The target is a lipocalin-like domain-containing protein from Betaproteobacteria, or possibly one domain of it: MLLAGCSDSPGSLEGAWTANGPVPMTITFRPGETEAMGVIEHVDYKTAGDSVEVTYKDGLMKGTSMKYVLVDRNTATNPMLTLHRVH

The starting binder is this nanobody: QVQLVESGGGVVQPGRSLRLSCAASGFRLSIYPTGWYRQAPGKQRELVASINIGGIPENYADSVKGRFTISRDNSKNTMYLQMNSLKPEDTAVYYCAKENRGPALPDYYWGQGTQVTVSS

Computed backbone of the complex, before any changes:
Amino acid sequence: MLLAGCSDSPGSLEGAWTANGPVPMTITFRPGETEAMGVIEHVDYKTAGDSVEVTYKDGLMKGTSMKYVLVDRNTATNPMLTLHRVH
Amino acid sequence: QVQLVESGGGVVQPGRSLRLSCAASGFRLSIYPTGWYRQAPGKQRELVASINIGGIPENYADSVKGRFTISRDNSKNTMYLQMNSLKPEDTAVYYCAKENRGPALPDYYWGQGTQVTVSS
């Protein structure tokens, strides 16, 4: 049985999040796509335990992967950022 | 300083062609992934076409495949988008883009955009 594979579903990462940094940013994860700073990019998601890996399929980010660890329902992290869910 | 300047937009009838240009300065197009995005009224920017550092077209949006062709002239540091068989749904502001190498989220340099309007 495969536990994880690439899919268009973001799983627990789905929805809108803010990233705190020098300039606050918002990213939204939807099936098959992300929207950040007014730009839609197409992605695959790979869920493994508490992690969701986002891989860009086209655009200028093509081939880039970003791995998010879900700390809890409303908090996700990668090595550079902490995301907080927008409610 | 990075600058991208689009030109070549206009108002045309369905079925006609336009060629967009993106003149780059402050960097070489051959060193970074670059491409064309578009933003239709009331919508977000979406990829139209991308070209890799080797000058090979890499991706086209499904809606433009077979009709649009991206290309680059390294001697002029200029990227092009040949748009054939234009349709009303191609109406948008077209932007050339360069990756800004943001470490955590997608980030781009953009030009000011050039309007393409396809109407009967």

The site centers on two stretches of the target, E35 to E41 and Y56 to K62, with hydrophobic M25, I27, M66 and L81 alongside. In the nanobody's framework, R45 forms backbone hydrogen bonds with target G38 and I40, while Q44 and Y37 hydrogen-bond to target E35 and E41, respectively. The CDR3 loop covers much of the hydrophobic surface. Numbering is sequential along each chain and follows no antibody scheme.

All structures and binding changes here are a computational model's predictions, not observations. Each design is compared with the best so far, the template from which it is made.

What does P33→Q do in CDR1, where the proline only grazes target L60? The design is predicted to bind far worse, and the template stands. The model cannot place this binder reliably, and so faint an original contact does not explain the loss.

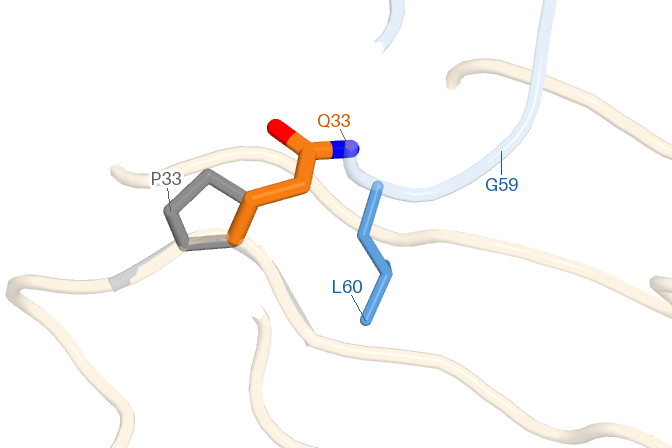
P33→Q is laid onto the template's pose near target G59 and L60, with the old side chain gray, the new one orange and target residues blue. These views use one predicted model apiece and draw its polar contacts as dashes; a bond that most other predictions lack is treated as absent in the text.

What about I53→P + E99→P + P103→W? In CDR2, I53 has no lasting target contact, while in CDR3, E99 rests against target M61 and P103 against M80. This design scores far above the start and becomes the template, carrying all three substitutions forward. P53 still has no steady partner, P99 meets target L60, and W103 reaches P22 as well as M80. Binder A104 also gains a backbone hydrogen bond to target Y56 and contact with M66. Removing a charge beside hydrophobic residues and stiffening the loop may both contribute, but no substitution can be credited alone.

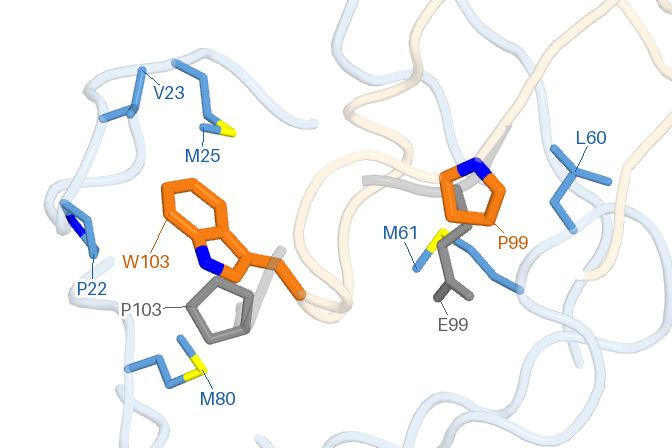
P103→W and E99→P are shown with target P22, M25, L60, M61 and M80.

Binder E58, in CDR2, forms a salt bridge with target K62, so what follows from E58→I? Predicted affinity is far lower, and no dependable pose emerges. Isoleucine cannot pair with lysine, though the cost may come as much from putting a branched, greasy side chain in a polar spot as from losing the bridge.

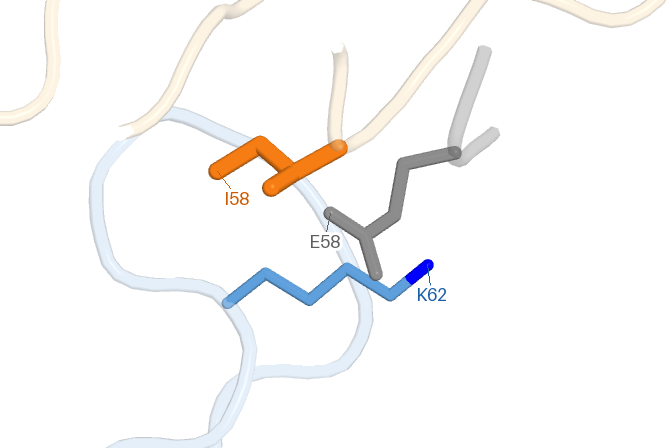
E58→I is shown beside target K62.

How does Y108→W fare, given that this CDR3 tyrosine hydrogen-bonds to target E41 and lies against L60 and M61? It is far inferior by the score, and its placement is uncertain. Tryptophan is still aromatic, but its larger ring system probably cannot reproduce both the fit and the hydrogen bond.

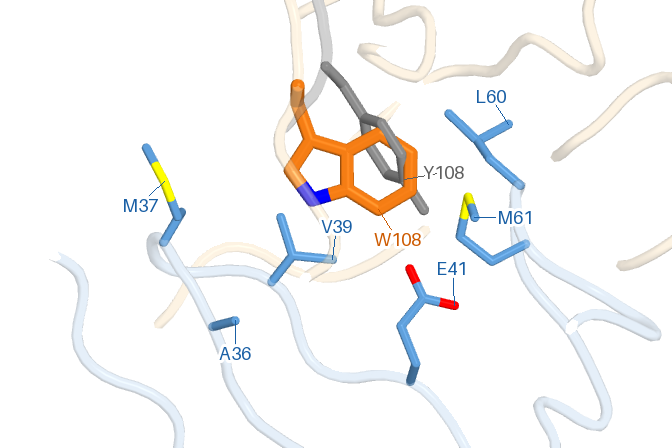
Y108→W appears among target V39, E41, L60 and M61.

What happens with G35→Y + R101→W + Y108→L? Binder G35 brushes target L60, R101 has no steady partner, and Y108 holds E41, L60 and M61. The combination is expected to hurt greatly, and the model finds no convincing pose. Leucine cannot hydrogen-bond to E41, but either of the bulky additions could also interfere.

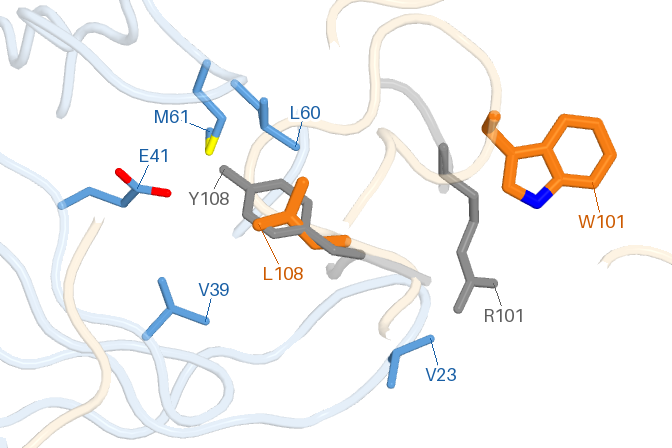
R101→W and Y108→L are laid onto the template's pose near target V23, E41, L60 and M61.

And if three CDR3 neighbors change together, as A104→F + L105→M + P106→W? In the template, A104 meets target Y56 and M66, L105 covers M25, I27 and L81, and P106 nestles among A36, M37, V39, E41 and M61. The design scores far below the template. W106 takes over the patch that L105 held, M105 moves to target Y56, M61 and M66, and F104 loses steady contact, including the backbone hydrogen bond. The added bulk seems to push the loop out of register.

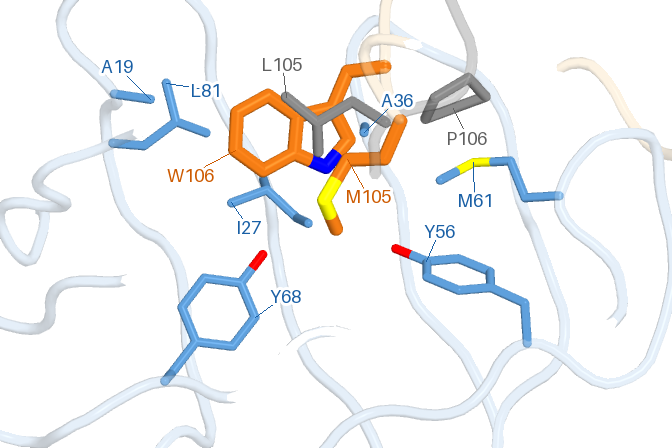
P106→W and L105→M are shown with target I27, A36, Y56, M61 and L81.

What should we expect of N59→W + P99→Y + P106→E? Binder N59 touches target D58, P99 touches L60, and P106 occupies the niche beside E41. Predicted binding is far worse, with no trustworthy pose to inspect. Glutamate could be unwelcome in a largely hydrophobic niche next to another acid, and losing both prolines may loosen the loop, but these effects cannot be separated.

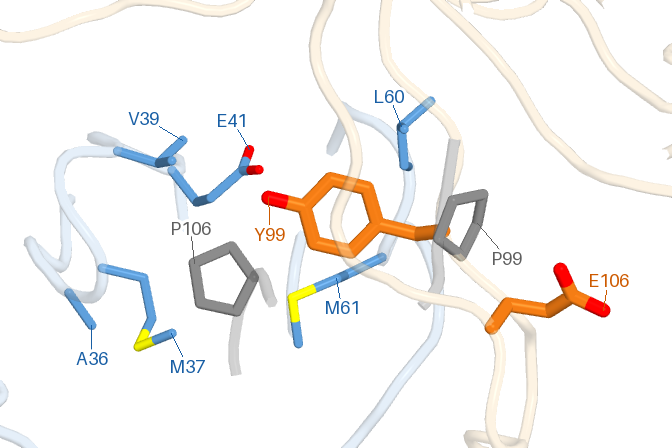
P106→E and P99→Y are overlaid on the template's pose with target A36, V39, E41, L60 and M61.

What does P106→M do by itself, where proline sits between target M61 and the stretch from A36 to E41? It scores far below the template, and the binder has no well-defined placement. Hydrophobicity alone appears insufficient here, which suggests that proline's compact shape or its restraint on the backbone matters.

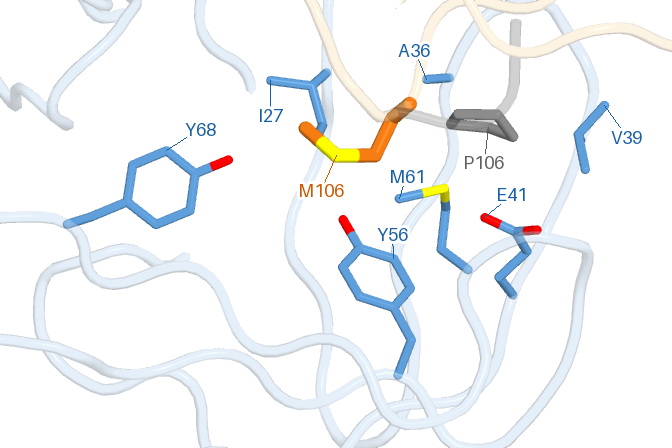
P106→M is shown among target I27, A36, V39, E41, Y56 and M61.

How about Y108→K, replacing the tyrosine that bonds to acidic target E41 and leans on L60 and M61? Predicted affinity is much lower, and the pose is unresolved. Lysine could in principle pair with E41, but a flexible, charged chain is probably a poor replacement for a flat ring against leucine and methionine.

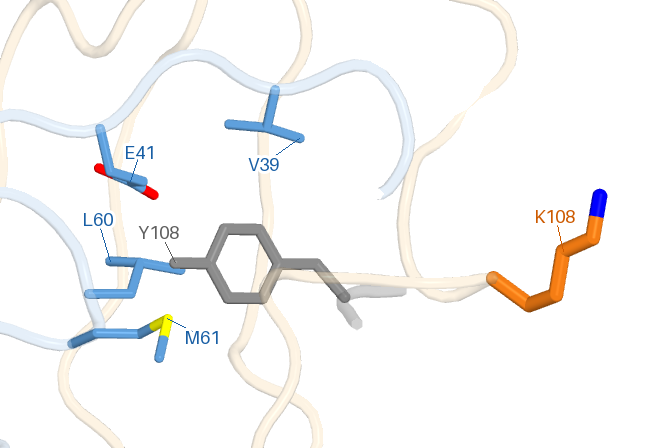
Y108→K is laid onto the template's pose beside target V39, E41, L60 and M61.

Where does N59→R + A104→V + Y108→F lead? Binder N59 contacts target D58, A104 contacts Y56 and M66, and Y108 contacts E41, L60 and M61. By the score, this design is far inferior. Yet R59 gains a salt bridge with D58, and V104 keeps its backbone bond while adding target M80 and L81. F108 still lies against L60 and M61 but lacks the bond to E41, and binder W103 leaves M80. The missing hydroxyl is a plausible cause, though it is not tested alone. Added contacts evidently do not guarantee a better prediction.

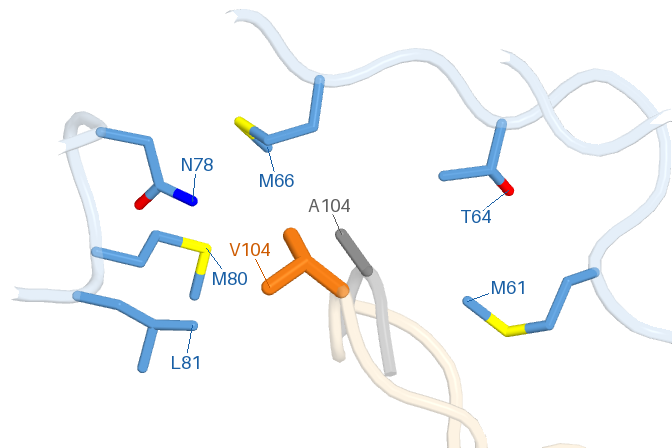
A104→V is shown with target M66, N78, M80 and L81.

What comes of R101→K + W103→Y + A104→G? Binder R101 has no regular contact, W103 rests on target P22 and M80, and A104 engages Y56 and M66. The design scores about level with the template, which is retained. K101 remains free, Y103 touches target P22 and M25, and the backbone of G104 bonds to N78 instead. This part of CDR3 seems able to exchange one set of contacts for another.

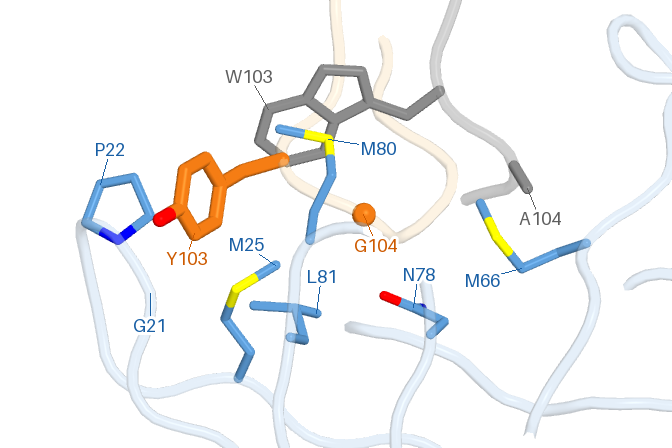
W103→Y and A104→G are shown near target P22, M25, N78 and M80, with the template laid onto the new pose.

What does Y108→L do alone, at the position touching target E41, L60 and M61? It is expected to hurt severely, and no reliable complex emerges. Leucine offers hydrophobic surface with neither a ring nor a hydroxyl, supporting the inference that this spot favors having both.

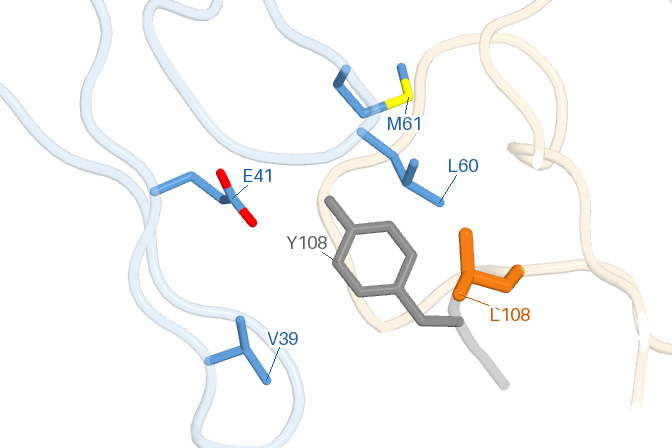
Y108→L appears with target V39, E41, L60 and M61.

How does L29→I + A104→G + D107→S compare? Binder L29 makes no persistent contact, A104 meets target Y56 and M66, and D107 lies against M37. The design is predicted to bind far worse. I29 remains unengaged, G104 again bonds to target N78, and S107 merely skims M61, while binder E58 loses its salt bridge. Since G104 is tolerated in an earlier combination, suspicion falls on the lost M37 contact or an indirect effect of I29, without settling on either.

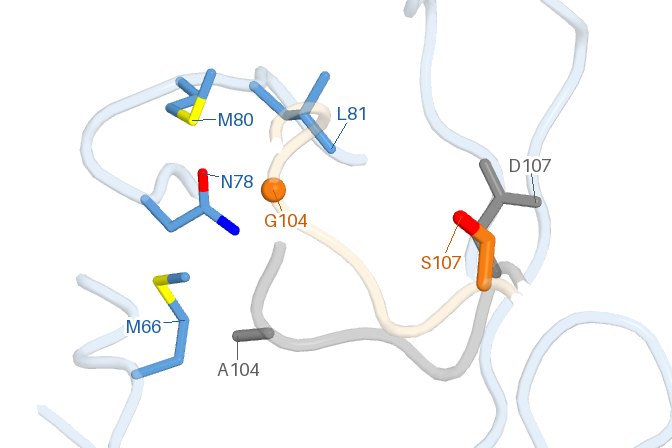
A104→G and D107→S are shown with target M66, N78, M80 and L81, the template being laid onto the new pose.

What about P33→I + A97→L + W103→M? Binder P33 and A97 both lightly touch target L60, and W103 covers P22 and M80. Predicted affinity is far lower. I33 now presses on L60, but L97 only brushes it and M103 hardly reaches target M66. The whole pose shifts, costing binder Y37 its packing against E41 and L60, and Q44 its hydrogen bond to E35. Disturbing this framework grip probably outweighs the new contacts made elsewhere in CDR3.

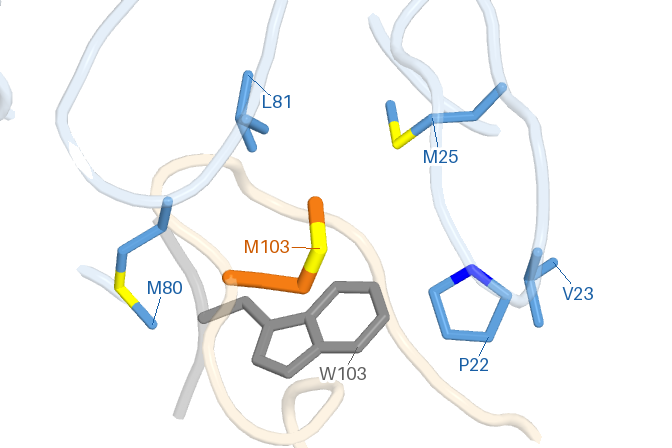
W103→M is shown near target P22, M25, M80 and L81.

What if the tyrosine contacting target E41, L60 and M61 undergoes Y108→R? The design scores far below the template and cannot be positioned with confidence. Arginine has a planar tip and donates hydrogen bonds, but as with lysine, a charge complementary to E41 seems no substitute for tyrosine's shape.

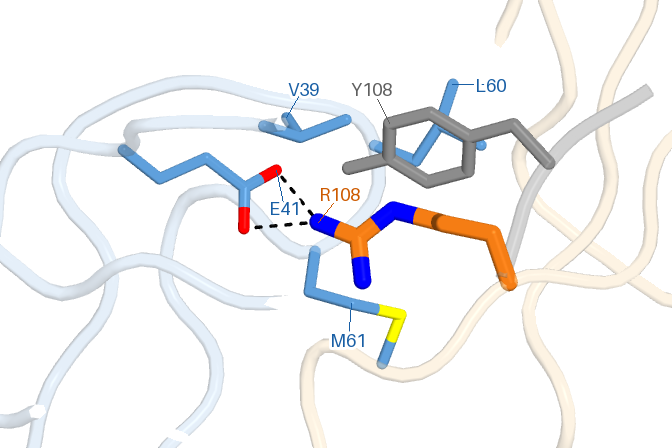
Y108→R is shown beside target V39, E41, L60 and M61.

And what does P33→R do, where proline makes only glancing contact with target L60? It is predicted to bind better and becomes the template. R33 settles against L60, while target K62 trades its salt bridge with binder E58 for a hydrogen bond with N59, so that bridge appears dispensable. Arginine's long chain may supply packing while leaving its charge exposed. Still, glutamine here is far inferior by the score, as is the combination in which isoleucine also reaches L60, so the contacts explain the preference only in part.

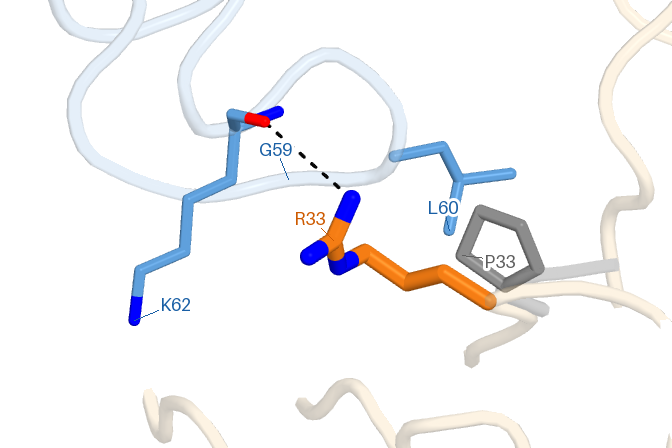
P33→R is shown with target G59, L60 and K62.

What follows from W103→S, now that the tryptophan rests on target L81 in the new template? Predicted affinity is about unchanged, and the template stays. S103 just grazes target M61, while binder A104 picks up M80. The large ring therefore seems unnecessary in this setting, perhaps because its neighbor compensates.

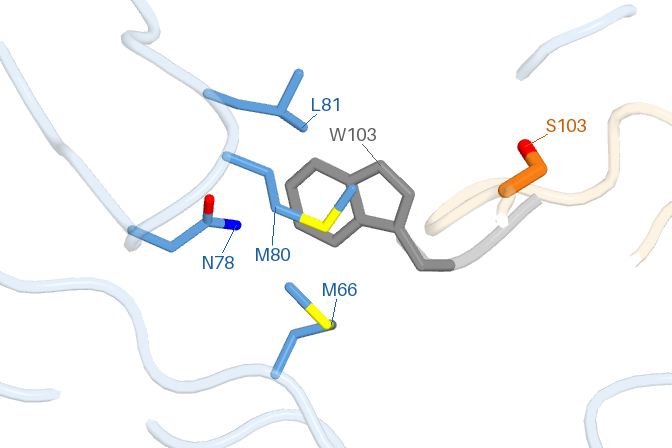
W103→S appears near target M66, N78, M80 and L81.

The best design overall carries P33→R + I53→P + E99→P + P103→W, has a confidently modelled interface, and is predicted to bind far better than the start: QVQLVESGGGVVQPGRSLRLSCAASGFRLSIYRTGWYRQAPGKQRELVASINPGGIPENYADSVKGRFTISRDNSKNTMYLQMNSLKPEDTAVYYCAKPNRGWALPDYYWGQGTQVTVSS

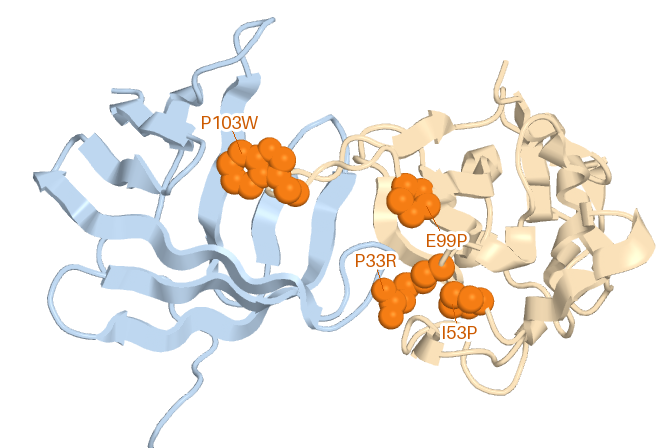
The whole final complex shows the target in pale blue and the binder in pale orange, with side chains that differ from the start as orange spheres.

So what does this target want from a binder? The predictions favor an undisturbed framework grip, with binder Y37, Q44 and the backbone of R45 bonding along target E35 to E41, although those positions are never varied. In CDR3, they favor tyrosine at 108, with its ring against target L60 and M61 and its hydroxyl available to E41, and a compact proline at 106. The best design also keeps binder L105 on target M25 and I27, and D107 on M37.

Around target L60, the predictions favor binder R33 and, as part of a joint change, P99. Binder positions 101, 103 and 104 appear more forgiving, at least toward similar or smaller side chains. The changes to avoid, on this computed evidence, are replacing Y108 or P106, crowding positions 104 to 106 with large side chains, putting isoleucine at polar position 58, and gaining local contacts at the expense of the framework's hold.